# Editing a minibinder against a Rhodoferax response regulator receiver domain

The target was a response regulator receiver domain-containing protein from Rhodoferax, possibly represented by just one domain.

Target sequence: MKANSFKSDLIDILVVDDVPDAAESLAMLLEIDGYSVRMAFSAQDALDAIETSTPLCVLLDIAMPGMDGLDLARHLRAKFGDDVILVAVTGSSTLDPRVNAAFALVDHHFVKPVLASDIQKLFPPQRT

Starting binder, 64 residues: RRLSREEAKERVEDLVQRMQSRVDDYRRAARRGDAGADAEEEAEMIRDLLERILEIVREYLERR

Here is the predicted structure of the unmutated complex.
């Protein structure tokens, strides 16, 4: 059954960052632009959130403790293919081999600071 | 009177950029493993920035 009038027009973004205050601050900025934003503070939190509801986009920090960003990106690609847009965010310009491997799996990447304009270029806001 | 979306976004984005810089400093301090005072100082600055962001967002959202 097609539910055209019930489709969400909001772009659903999951922000993944192992520093909770950073995840929350970015989420609030994006919500002002009209995005629907959830947060996860680890790779496992991200997997749990995605199992609850699959977002359009995942912004992930590839250097997270526990399941690192490479494992998360590989899992998301294996499970969702191209249906989830993966954006890597890093606080360093260092070419860590694990970071470089993750870049092969993601659709885009940014070195912090991530600006609202960066996200707007990928996903134009639904509200003005 | 009413905090506009553009005003809230501008103020919050400035604080978010400062937050991201402080987080990088925090992670560097924590990675060295030696810097309880330095890491704690950065964590306090990060929390202060978040509280300032929350206040702006609360003001923006409570109006609507």
């Amino acid at each position: 059954m097609k539910a055209n009038s019930f489709k969400s027009d909001l772009i659903d973004i999951l922000v993944v960052d192992d520093v909770p205050d950073a995840a929350e601050s970015l989420a609030m900025l994006l919500e002002i632009d009209g995005y629907s934003v959830r947060m996860a503070f680890s790779a496992q939190d991200a997997l749990d959130a995605i199992e609850t509801s699959t977002p359009l986009c995942v912004l992930l920090d590839i250097a997270m403790p526990g399941m690192d960003g490479l494992d998360l990106a590989r899992h998301l690609r294996a499970k969702f293919g191209d249906d989830v847009i993966l954006v890597a965010v890093t606080g360093s310009s260092t070419l860590d081999p694990r970071v470089n491997a993750a870049f092969a799996l993601v659709d885009h990447h940014f070195v912090k600071p991530v600006l609202a304009s960066d996200i707007q270029k990928l996903f134009p806001p639904q509200r003005t | 009177r009413r905090l506009s979306r553009e005003e809230a976004k501008e103020r919050v984005e400035d604080l978010v950029q400062r937050m991201q810089s402080r987080v990088d400093d925090y992670r560097r301090a924590a990675r060295r493993g030696d810097a309880g005072a330095d890491a704690e100082e950065e964590a306090e600055m990060i929390r202060d920035l978040l509280e300032r962001i929350l206040e702006i967002v609360r003001e923006y959202l409570e109006r609507r």

The site ran along the target helix spanning D21 to D33. It also took in the acidic cluster D17, D18 and D61 and the stretch from K112 to A116. The binder faced it with two helices.

Nothing was measured: all structures and effects on binding were model predictions. At each step, a script edited the working design, the best binder so far, and the variant was compared with it.

## 1. Q20->F and D24->T

With Q20->F and D24->T, the binder was predicted to bind far less strongly. In helix 1, Q20 had touched target P113 and hydrogen-bonded to the V114 backbone, while D24 lay against G91. The variant could not be placed reliably. Phenylalanine cannot make that hydrogen bond, but the edits were not tested separately.

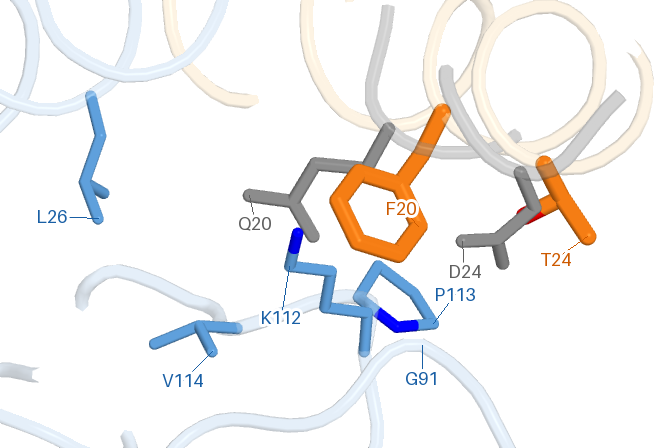
Q20->F and D24->T overlaid on the earlier pose near target G91, P113 and V114, with old side chains gray, new ones orange and target residues blue. The close-ups each come from a single predicted structure, whose polar contacts are dashed; the text follows the consensus of the predictions, so the two can differ.

## 2. V16->T and Y60->F

Variant V16->T, Y60->F behaved in the model as a weaker binder. V16 in helix 1 had rested against target S25 and L29, whereas threonine only grazed S25. In helix 2, position 60 lost its faint contact with target I32. A polar group beside L29 was a plausible cause, though not an isolated one.

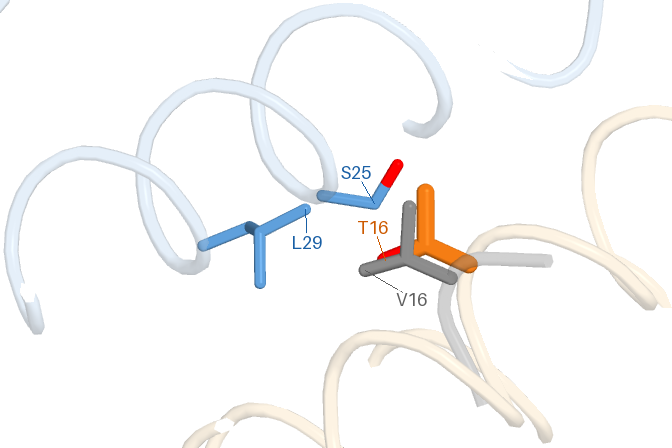
V16->T beside target S25 and L29.

## 3. K9->Y and E13->K

K9->Y with E13->K was a probable large impairment. In helix 1, K9 had touched target I32 and formed a salt bridge with D33, and E13 had touched L29 and hydrogen-bonded to the A116 backbone. No dependable pose remained. Tyrosine lacks the charge and lysine cannot accept a hydrogen bond, so either could have been responsible.

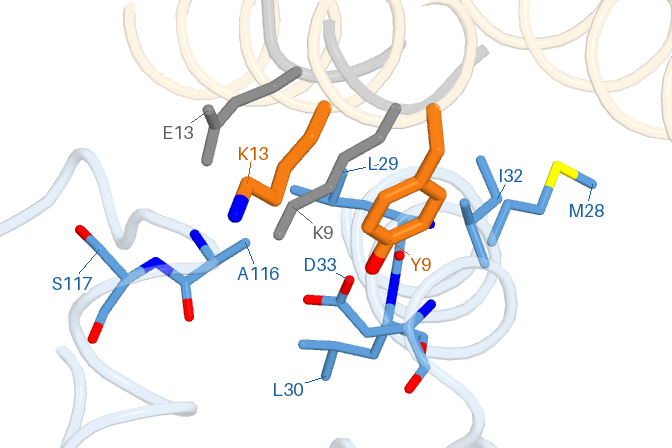
K9->Y and E13->K overlaid on the earlier pose near target L29, D33 and A116.

## 4. R27->K

R27->K was flagged as probably far looser than the working design. R27 in helix 1 had formed salt bridges with target D17, D18 and D61, despite the nearby positive K112. The lysine variant had no credible placement. Charge alone seemed insufficient, perhaps because arginine's broad guanidinium group can engage several carboxylates at once.

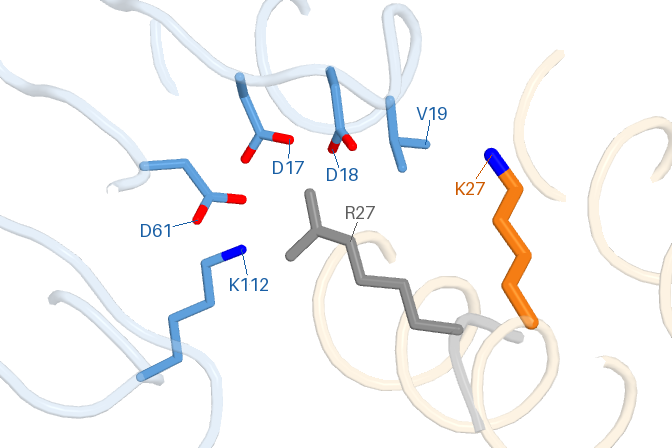
R27->K overlaid on the earlier pose near target D17, D18 and D61.

## 5. Q17->N

After Q17->N, the binder was expected to bind much less strongly. Q17 in helix 1 had lain against target P113 and L115, and shortening it left the pose uncertain. Reduced reach may have mattered, but these contacts did not explain so large an effect.

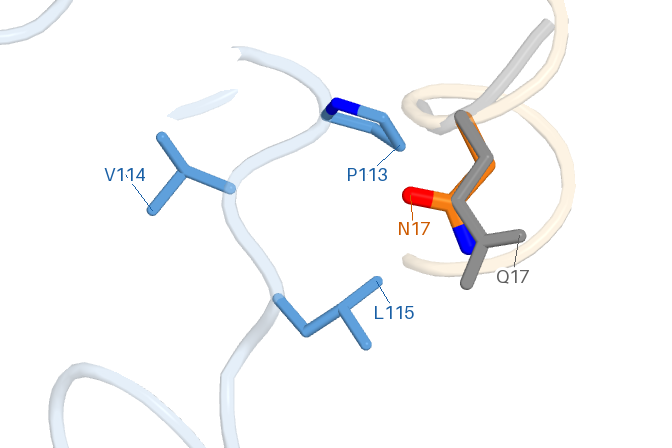
Q17->N overlaid on the earlier pose near target P113 and L115.

## 6. R47->L

Variant R47->L was modelled as a severely compromised binder. R47 in helix 2 had formed a salt bridge with target D21, and the variant found no convincing arrangement. A hydrophobic side chain probably suited this acidic spot poorly.

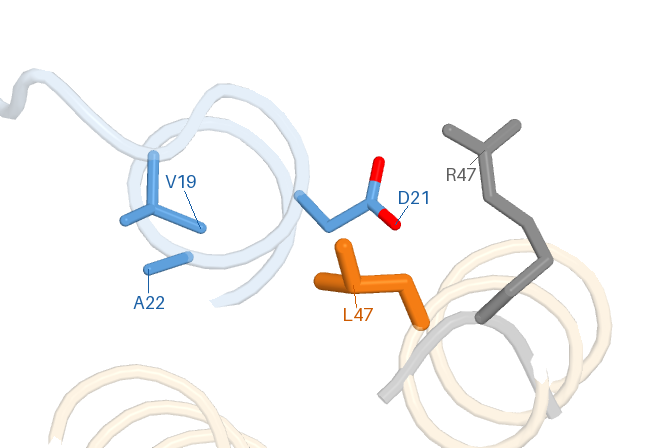
R47->L overlaid on the earlier pose near target D21.

## 7. E13->S and D24->E

E13->S with D24->E amounted to a probable major impairment. Binder E13 had reached target L29 and the A116 backbone, and binder D24 had met G91. The predicted complex became unreliable. Serine may have been too short, or glutamate too long; the pair did not distinguish these.

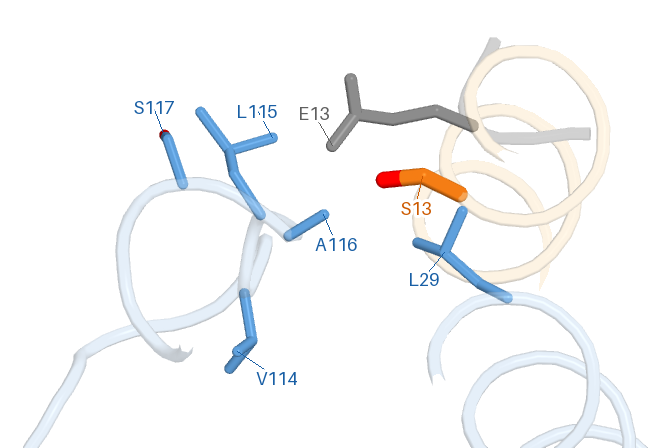
E13->S overlaid on the earlier pose near target L29 and A116.

## 8. R27->N

R27->N came out as probably much looser than the working design. Short, neutral asparagine could not reproduce the salt bridges to target D17, D18 and D61, and no trustworthy pose emerged. Together with step 4, this suggested a specific need for arginine.

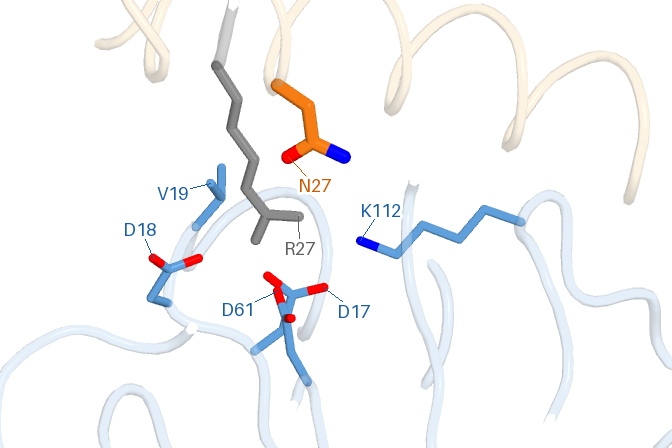
R27->N overlaid on the earlier pose near target D17, D18 and D61.

## 9. R5->E

Edited by R5->E, the binder was predicted to bind far more weakly. R5, early in helix 1, had formed a salt bridge with target D33. The variant's position was unresolved, plausibly because the reversed charge repelled D33.

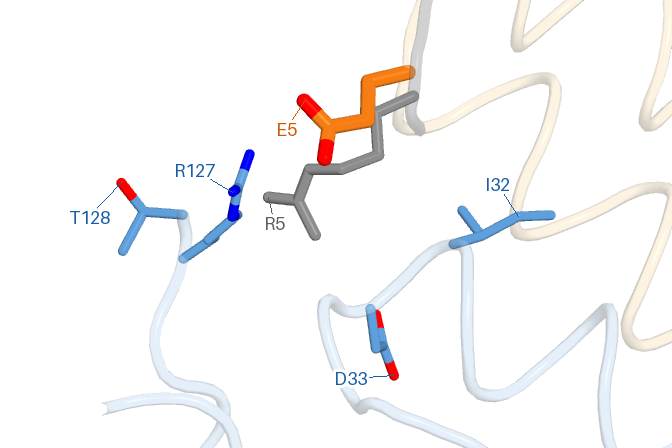
R5->E overlaid on the earlier pose near target I32 and D33.

## 10. K9->R and L54->R

Variant K9->R, L54->R behaved in the model as an improved binder and became the working design. R9 kept the salt bridge to target D33 and traded contact with I32 for A116. In helix 2, R54 retained leucine's contact with target M28 and added a salt bridge to E24. Binder R5 also gained a hydrogen bond to the target's I32 backbone.

Arginine probably suited position 54 because its aliphatic stem can cover a hydrophobic residue while its tip meets an acid. Neither edit could be credited alone.

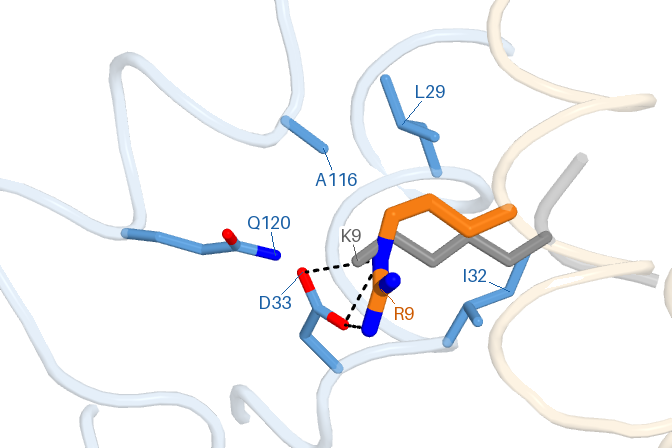
K9->R beside target I32, D33 and A116.

## 11. M19->Q

M19->Q was a probable severe impairment. M19 in helix 1 had lain against target D21 and S25, and the variant could not be positioned with confidence. Glutamine is similar in length, which suggested that methionine's nonpolar character mattered.

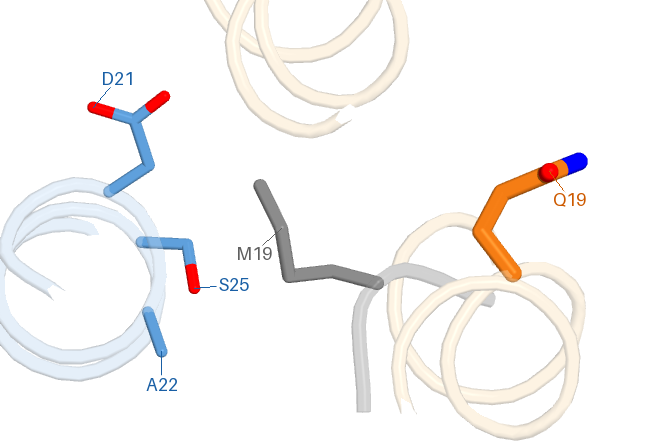
M19->Q overlaid on the earlier pose near target D21, A22 and S25.

## 12. R5->D and M19->A

R5->D with M19->A was flagged as probably far looser. Binder R5 had touched target D33 and hydrogen-bonded to the I32 and Q126 backbones, but aspartate made no lasting contact. A19 lost target D21 and only brushed S25. Binder R9 and R27 also lost contact with target A116 and P65, respectively. Charge repulsion and lost packing could both have contributed.

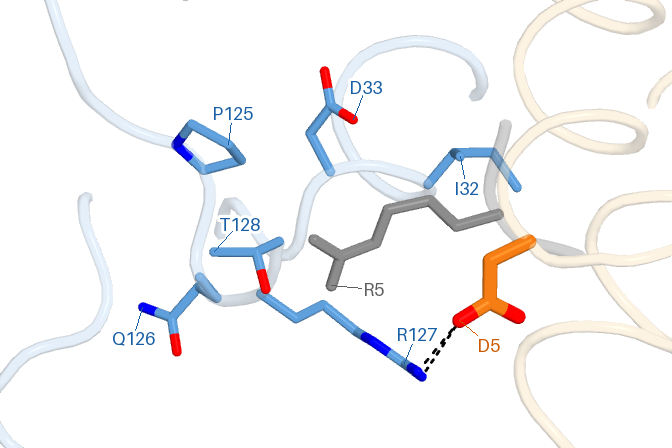
R5->D near target I32, D33 and Q126.

## 13. I53->L

With I53->L, the binder was expected to bind far less strongly. This helix 2 position still met target S25 and M28. Elsewhere, binder R47 lost its salt bridge to target D21, M19 lost contact with D21, and R5 no longer lay against D33. The different branching may have shifted the fit of the helices, since the local contacts offered no explanation.

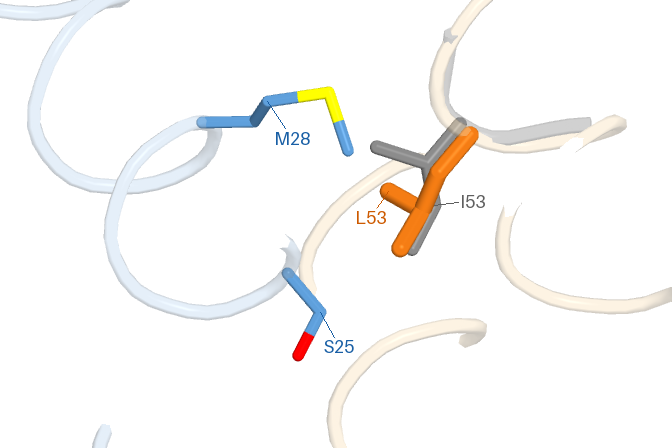
I53->L beside target S25 and M28.

## 14. R47->K

Variant R47->K was modelled as roughly equivalent to the working design and was not kept. The salt bridge to target D21 gave way to a glancing contact. Given step 6, a positive or polar side chain appeared to matter more here than the bridge itself.

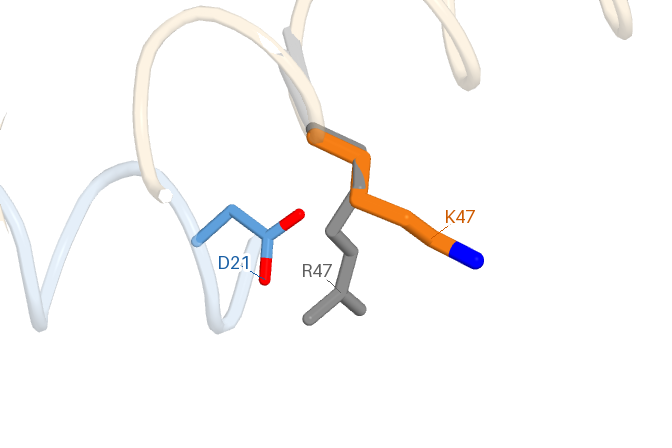
R47->K beside target D21.

## 15. V16->L

V16->L was a probable improvement and was carried forward. Like valine, leucine met target S25 and L29, and its larger nonpolar side chain may have filled the space better. Binder R47 gained packing against target D21, and Y60 gained a hydrogen bond to T128. Binder Q17, M19 and Q20 lost contact with target L115, D21 and P113, respectively.

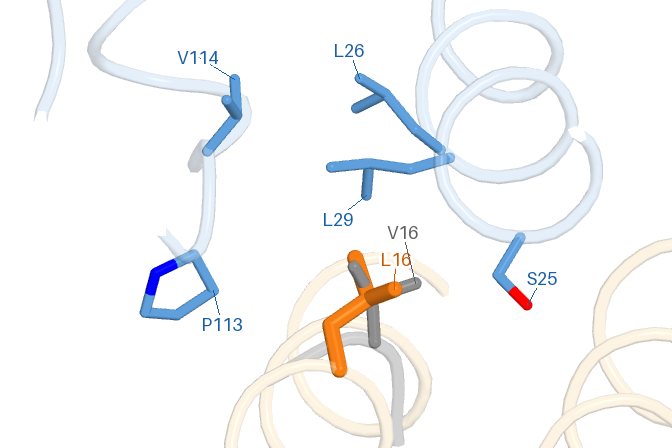
V16->L beside target S25, L26 and L29.

## 16. E13->Q and M19->Q

E13->Q with M19->Q emerged as probably much looser. Binder E13 had touched target L29 and L115 and bonded to the A116 backbone, while M19 had covered A22 and S25. The variant lacked a reliable pose. M19->Q had been damaging alone in step 11, so the role of E13's charge remained open.

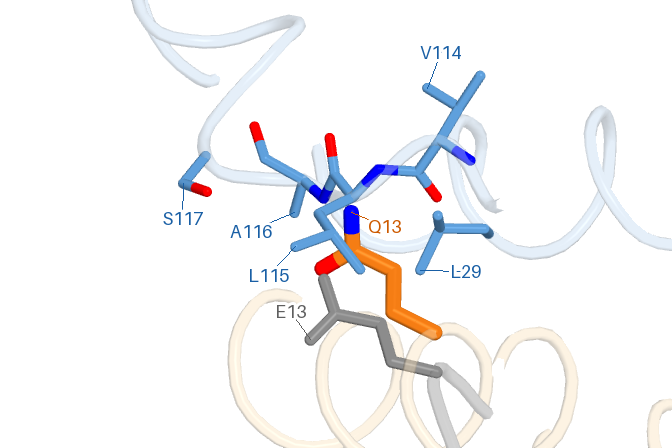
E13->Q overlaid on the earlier pose near target L29, L115 and A116.

## 17. R5->Q and Q17->N

Carrying R5->Q and Q17->N, the binder was predicted to bind about as strongly, and the working design stood. Q5 replaced the salt bridge to target D33 with a hydrogen bond, kept the I32 backbone bond and exchanged Q126 for R127. N17 still touched target P113. Binder Y60 traded its T128 bond for contact with R127, and R27 gained contact with target M64.

A neutral hydrogen-bond donor thus seemed adequate at position 5. The contrast with step 5 suggested that the cost of Q17->N depended on the surrounding sequence.

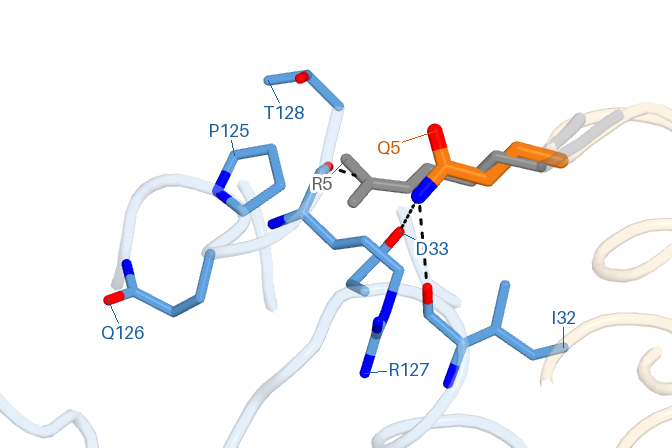
R5->Q near target I32, D33 and R127.

## 18. E13->R and Q20->W

Variant E13->R, Q20->W behaved in the model as a badly compromised binder. Binder E13 had engaged target L29, L115 and the A116 backbone, and Q20 had rested against K112. No clear pose survived. The reversed charge or tryptophan's bulk could each have disrupted the fit.

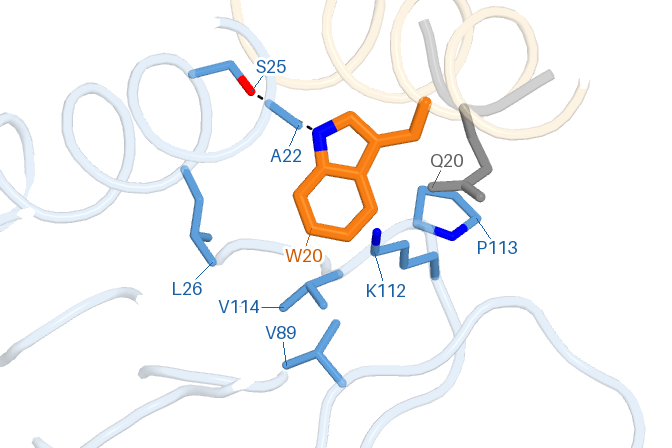
Q20->W overlaid on the earlier pose near target K112, P113 and V114.

## The final design and what the target favors

The best design carried K9->R, L54->R and V16->L. It was predicted to bind far better than the start, with a confidently modelled interface.

Final sequence: RRLSREEARERVEDLLQRMQSRVDDYRRAARRGDAGADAEEEAEMIRDLLERIREIVREYLERR

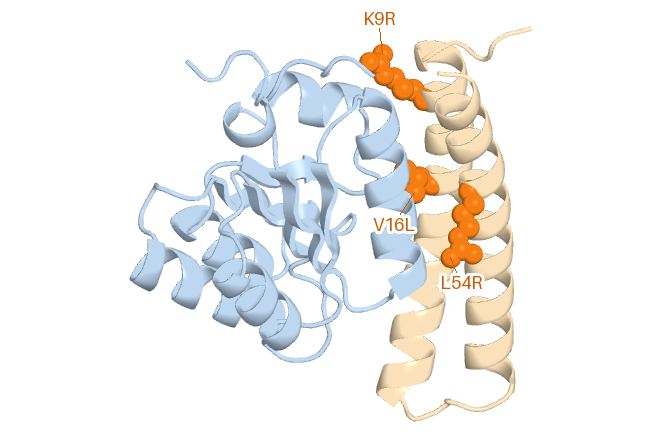
The final complex, with the target pale blue, the binder pale orange and side chains that differ from the start as orange spheres.

The predictions favored a nonpolar center against target S25, M28 and L29, with leucine at binder position 16, methionine at 19 and isoleucine at 53. Binder V12, L50 and V57 completed this surface but were not varied.

Around it, they favored positive side chains facing the target's acids. Binder position 27 called for arginine against D17, D18 and D61, and arginines at 9 and 54, facing D33 and E24, helped as a pair. Position 47 accepted arginine or lysine, and position 5 arginine or, in a paired edit, glutamine. E13, Q20 and D24 appeared safest unchanged, although they were only ever edited in pairs.

The predictions argued against an acid at binder position 5, leucine at 47 or 53, glutamine at 19, and lysine or asparagine at 27. Even conservative substitutions could be costly, and shortening Q17 was tolerated in only one of its two settings.